The binder covered a helical surface on the target, a Sulfolobaceae protein containing a calcium binding protein SSO6904 domain. Aliphatic and aromatic side chains lay exposed there among polar and charged ones, and the 64-residue minibinder met them with its first two helices.

The target sequence, possibly a single domain of the protein, was: MSVLDQEEFVELRKLKSKVNLKEVEQILSELEMEVRKSNNPRTSLIFIYANHMDSVRKSKELYSLIGTIVEKYSPKIGIENVRELILNSLS

The starting binder was: MNKNKMTEEEIIELLEIAYKLARKYDRKKYFDTAVDYLEFQGGMSKEEAEKKADEVWKELDKQQ

All structures and outcomes here were predicted by a model, and none was checked by experiment. Each mutant was made from, and compared with, the best design so far, called the parent.

The first mutant had serine in place of Lys29, a second-helix residue that lay against target Ala50 and hydrogen-bonded to target Asn51. By the model, it was far less likely to bind. No reliable placement on the target emerged, perhaps because serine was too short to supply either contact.

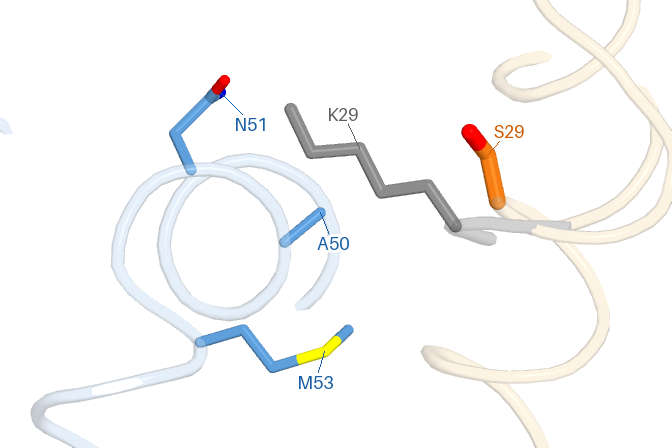
Serine (orange) in place of binder Lys29 (gray), overlaid on the parent's pose, with target Ala50, Asn51 and Met53 in blue. Each close-up shows one of several predicted models, with close polar atoms joined by dashes; the discussion ignores those that don't recur across predictions.

Next came histidine in place of Met1, a loop residue that grazed target Glu7, and leucine in place of Gln41, which rested on target Gly67 from the second helix. The model judged this mutant less likely to bind. His1 made no lasting contact, while Leu41 lay against target Ser64 and Thr68. A nonpolar side chain may have suited those hydroxyl-bearing neighbors poorly, though neither replacement was tried alone.

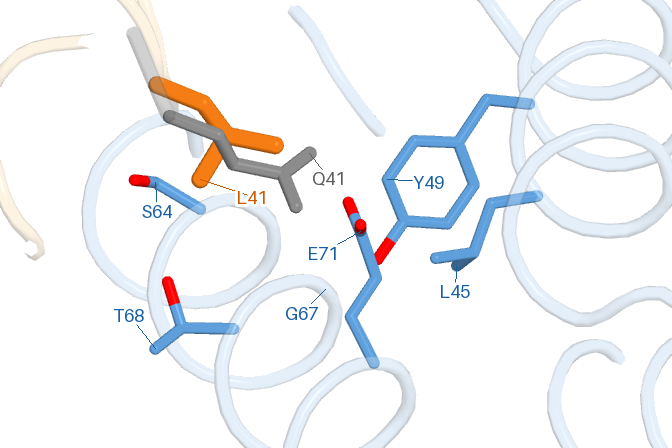
Leucine in place of binder Gln41, near target Ser64, Gly67 and Thr68.

Another pair put glutamate in place of Asp32, which brushed target Met53 and Arg57, and alanine in place of the binder's Gly42, which had no regular partner on the target. Binding became much less likely in the prediction. The model could not position the mutant with confidence, and the sparse contacts of the old residues did not explain why.

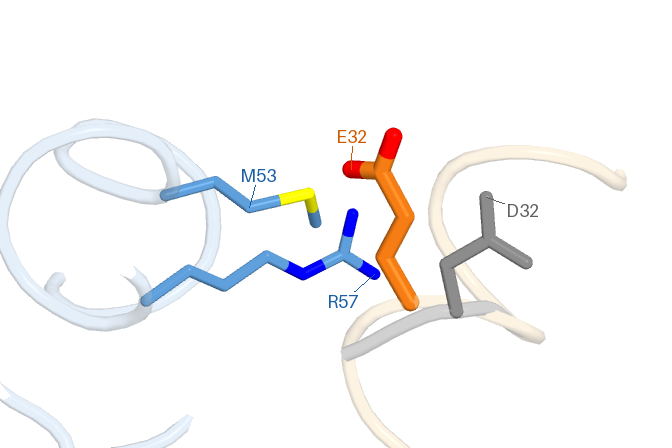
Glutamate in place of binder Asp32, overlaid on the parent's pose beside target Met53 and Arg57.

Methionine was then tried in place of Phe40, a second-helix residue that touched target Val56 and Lys60 and made a backbone hydrogen bond to target Ser64. This mutant was more likely to bind, by the model, and became the parent. Met40 kept those contacts and added packing against target Tyr49 and Ser64. Its flexible chain probably followed the surface more closely than a rigid ring could.

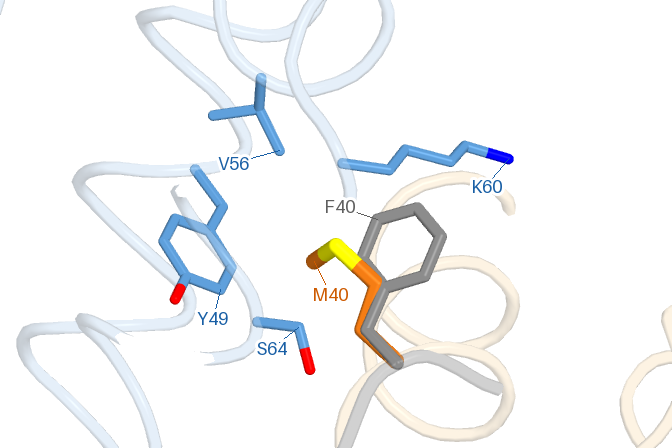
Methionine in place of binder Phe40, among target Tyr49, Val56, Lys60 and Ser64.

One turn back along that helix, proline went in place of Asp36, which formed a salt bridge with target Arg57. The model rated the mutant far less likely to bind. Pro36 met target Tyr49 and Met53, but the binder shifted, and its first helix lost packing against target Arg42 and Thr43. Proline lacks the backbone hydrogen that a helix needs, so it may have distorted the second helix.

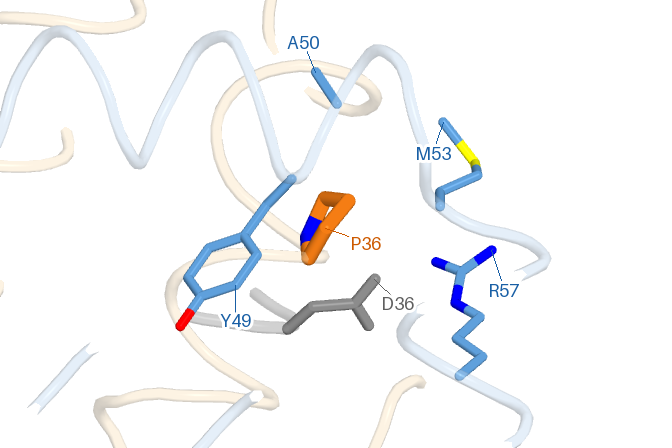
Proline in place of binder Asp36, with target Tyr49, Met53 and Arg57.

The following mutant carried aspartate in place of Gln41, which in this parent touched target Gly67 and hydrogen-bonded to target Thr68. Its predicted chance of binding fell sharply. There was no trustworthy pose to interpret, but this particular parent may have depended on glutamine's longer reach.

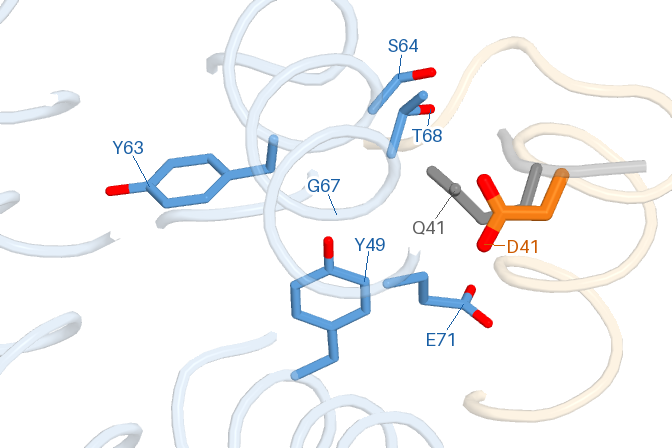
Aspartate in place of binder Gln41, overlaid on the parent's pose near target Ser64, Gly67, Thr68 and Glu71.

Tyrosine in place of Glu39, which skimmed target Lys60, was combined with phenylalanine in place of Met40, which contacted target Tyr49, Val56, Lys60 and Ser64. Together they made binding less likely, according to the model. Tyr39 found no stable partner, Phe40 packed only against target Lys60, and binder Gln41 lost its hydrogen bond to target Thr68. This agreed with the earlier preference for methionine, although the tyrosine may have contributed.

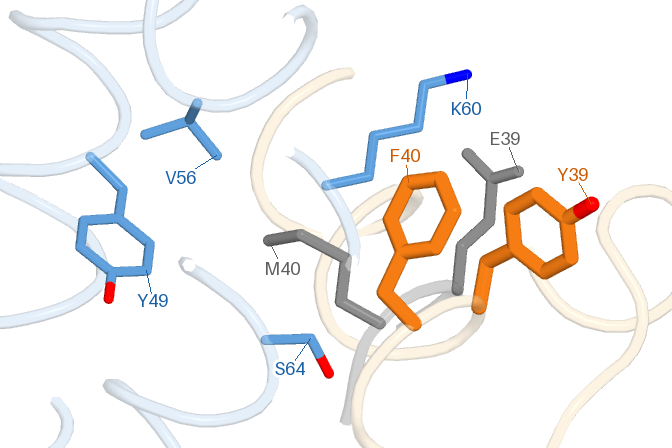
Phenylalanine in place of binder Met40 and tyrosine in place of Glu39, with target Tyr49, Val56, Lys60 and Ser64.

The next mutant had alanine in place of Leu15, a first-helix residue without consistent target contact, and methionine in place of Asp36, the salt-bridge partner of target Arg57. The model found it more likely to bind, and both replacements were carried forward. Ala15 stayed off the interface, while Met36 settled against target Met53 and Val56. Covering nonpolar surface may have been worth more than an exposed salt bridge, but the two replacements were not separated.

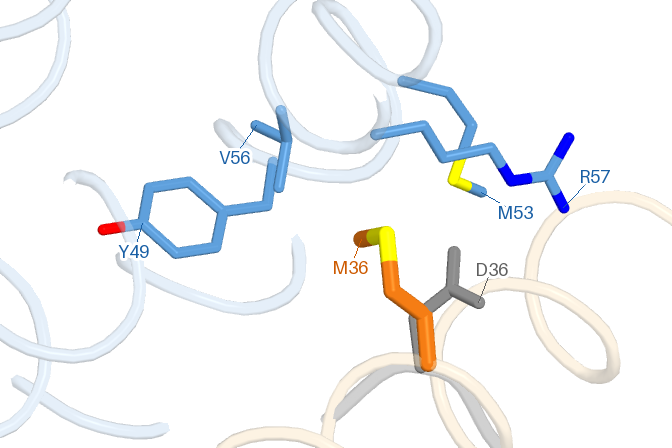
Methionine in place of binder Asp36, with target Met53, Val56 and Arg57.

Glutamate in place of Tyr25, which leaned on target Phe47 from the first helix, came with phenylalanine in place of Asp32, at the fringe of target Met53 and Arg57. By the model, binding was about as likely as before, and the parent was retained. Glu25 lost touch with the target, and Phe32 only grazed target Met53. New packing elsewhere, including binder Thr33 and Tyr37 against target Tyr49, may have offset the loss.

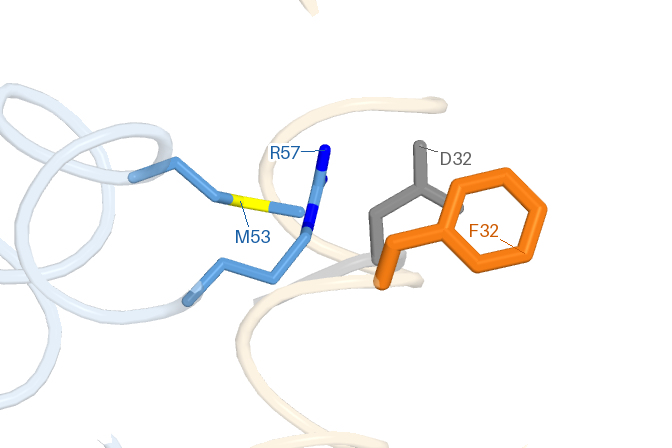
Phenylalanine in place of binder Asp32, beside target Met53 and Arg57.

Arginine was put in place of Glu10, a first-helix residue in faint contact with target Arg42. The modelled likelihood of binding hardly moved, so the replacement was not kept. Arg10 formed a salt bridge with target Glu71 but also sat near the positive charge of target Arg42, and binder Tyr37 lost its hydrogen bond to that glutamate. The gains and costs plausibly cancelled.

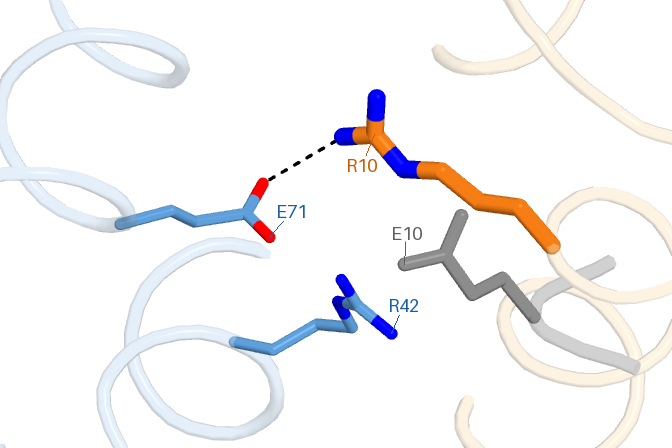
Arginine in place of binder Glu10, with target Arg42 and Glu71.

Then came valine in place of Tyr37, which reached from the second helix to lie against target Ile46 and hydrogen-bond to target Glu71. This mutant was predicted to be less likely to bind. Val37 held no contact, and binder Gln41 came away from target Ser64. Valine was probably too short to span the gap, and it had no hydroxyl to offer.

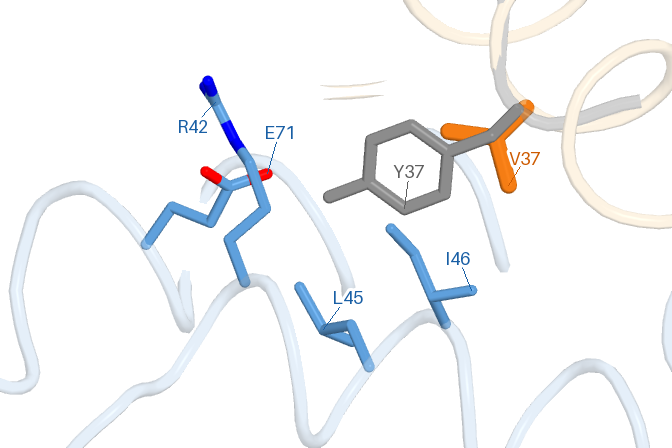
Valine in place of binder Tyr37, near target Arg42, Leu45, Ile46 and Glu71.

Tryptophan was tried in place of Met40, which still sat among target Tyr49, Val56, Lys60 and Ser64. In the model, that made binding less likely. Trp40 exchanged target Tyr49 for Tyr63, binder Glu39 lost a salt bridge to target Lys60, and binder Gln41 rearranged its contacts with target Ser64. The bulky ring seemed to fit at its neighbors' expense.

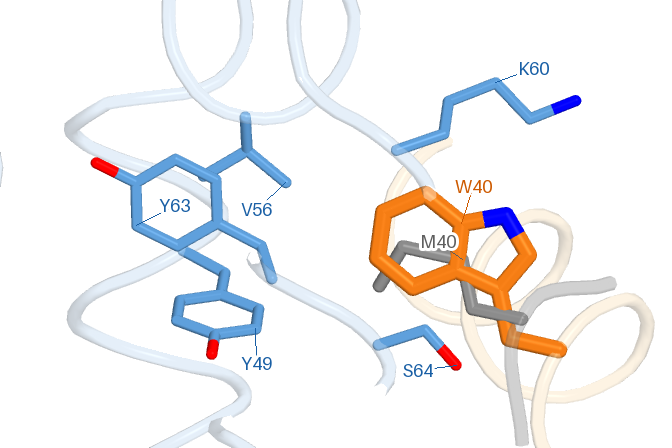
Tryptophan in place of binder Met40, among target Tyr49, Val56, Lys60, Tyr63 and Ser64.

A related mutant again had tryptophan in place of Met40, at the same patch, along with methionine in place of Tyr37, the partner of target Ile46 and Glu71. It was less likely to bind than the parent, by the model. Met37 retained only the contact with target Ile46. Trp40 spread as far as target Arg57, while binder Gln41 lost its hydrogen bonds to target Ser64 and Thr68. The broad packing apparently did not repay the missing polar contacts.

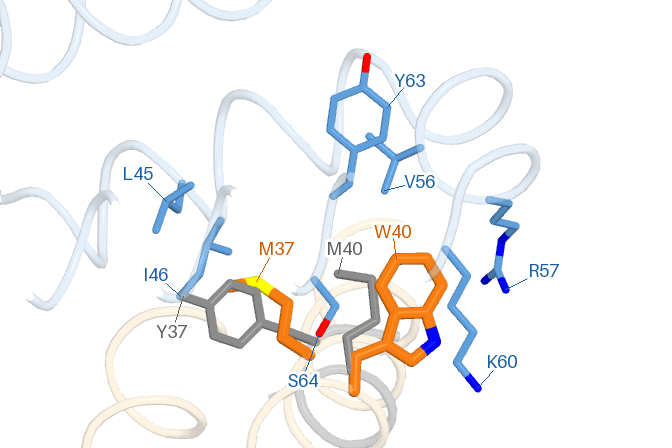
Tryptophan in place of binder Met40 and methionine in place of Tyr37, with target Ile46, Val56, Arg57, Lys60, Tyr63 and Ser64.

Aspartate in place of Gln41 returned, now in the parent carrying Ala15 and Met36, where the glutamine hydrogen-bonded to target Ser64 and Thr68. The model saw little change in the likelihood of binding, and the parent stayed. Asp41 kept a hydrogen bond to target Ser64, and binder Thr33, Met36 and Tyr37 gained packing on target Tyr49. Nonpolar contacts along the helix may have made this parent less dependent on the glutamine than the earlier one.

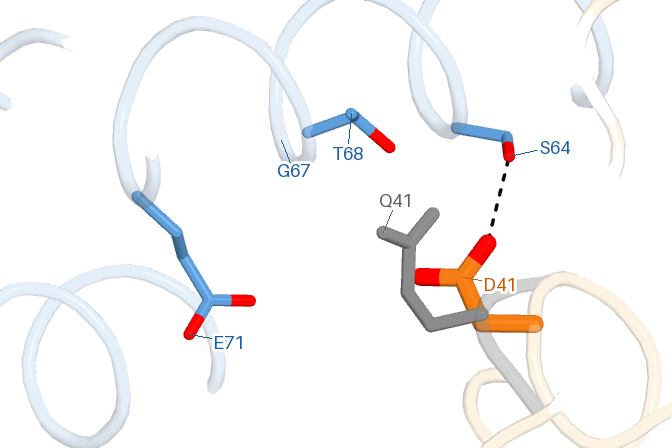
Aspartate in place of binder Gln41, with target Ser64, Gly67, Thr68 and Glu71.

On the first helix, isoleucine went in place of Leu21, which lay across target Ile46 and Phe47. The prediction was for a binder less likely to bind. Ile21 reached only the first of these, and binder Tyr30 lost contact with target Ile46. The two side chains are the same size, so the position of the branch probably mattered.

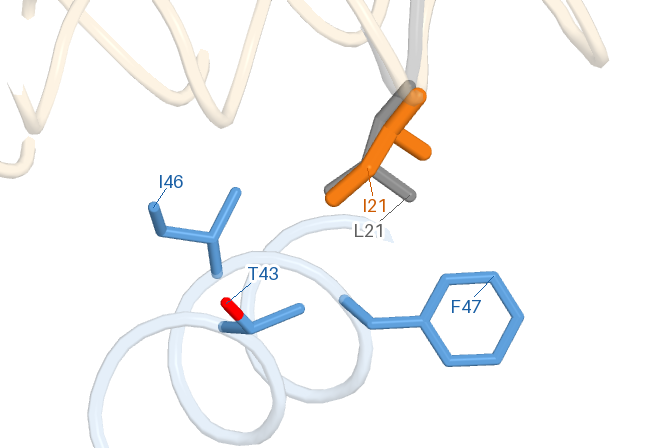
Isoleucine in place of binder Leu21, near target Thr43, Ile46 and Phe47.

Glutamate was also tried alone in place of Asp32, which still lightly touched target Met53 and Arg57. By the model, this mutant and its parent were about equally likely to bind, and it was set aside. Glu32 made the same glancing contacts. That pointed to alanine in place of binder Gly42 as the trouble in the earlier pair, although the parent had changed in between.

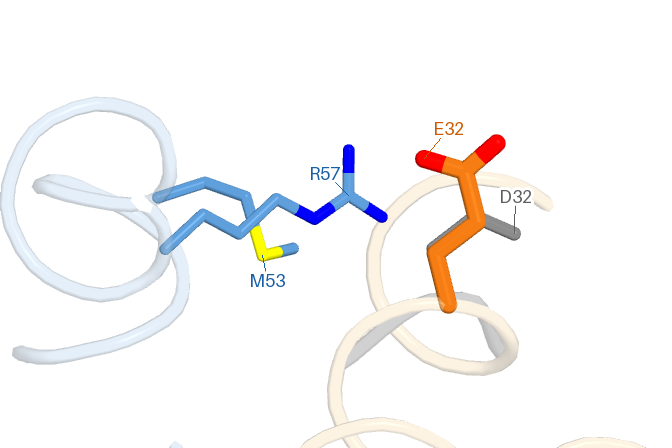
Glutamate in place of binder Asp32, beside target Met53 and Arg57.

Valine was put in place of Leu14, which pressed against target Arg42 and Ile46 from the first helix. The model made this mutant more likely to bind, and the replacement was kept. Val14 only brushed those residues, but binder Glu10 now packed against target Arg42, and binder Gln41 gained contact with target Gly67 and a hydrogen bond to the backbone of target Ser64. The smaller side chain may have let other parts of the binder seat more closely.

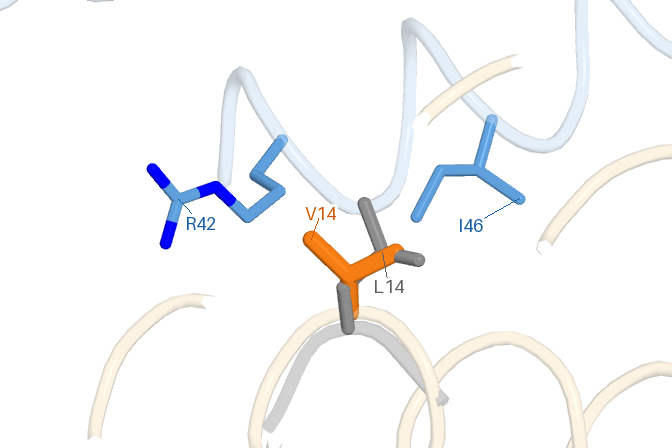
Valine in place of binder Leu14, with target Arg42 and Ile46.

That mutant was the best design overall, with valine in place of Leu14, alanine in place of Leu15, and methionine in place of both Asp36 and Phe40. By the model, it was far more likely to bind than the starting design, and its interface was confidently predicted.

Its sequence was: MNKNKMTEEEIIEVAEIAYKLARKYDRKKYFDTAVMYLEMQGGMSKEEAEKKADEVWKELDKQQ

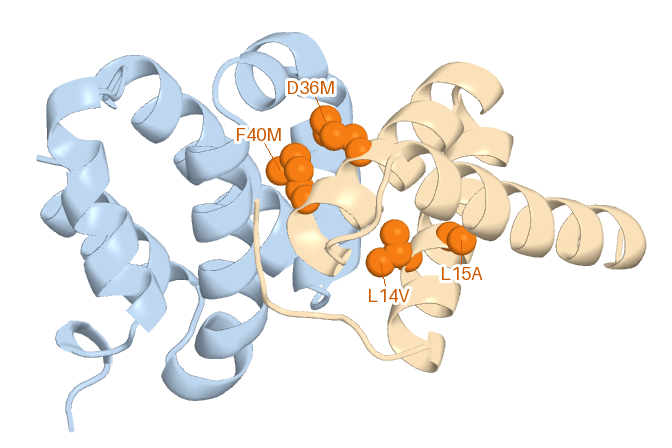
The whole final complex, with the target pale blue, the binder pale orange and the side chains that differ from the start as orange spheres.

The predictions favored a binder with a nonpolar center and polar contacts around it. Binder Ile17, Leu21, Tyr25, Tyr30 and Thr33 covered the patch around target Ile46, Phe47 and Ala50, with leucine preferred to isoleucine at position 21 and valine to leucine at nearby position 14. Flexible methionines at binder positions 36 and 40 covered target Tyr49, Met53 and Val56, though only Met40 was tested alone. Tyrosine at position 37 combined packing with a hydrogen bond to target Glu71. At the edges, binder Glu10 and Glu13 paired with target Arg42, binder Lys29 reached target Asn51, and binder Asn2 and Gln41 hydrogen-bonded to target Ser64 and Thr68.

On the binder, the predictions argued against serine at position 29, proline within the second helix, valine at 37 and aromatic rings at 40. Position 32 appeared tolerant in a later parent, and glutamine was the safest choice at 41, where the cost of aspartate depended on the rest of the design.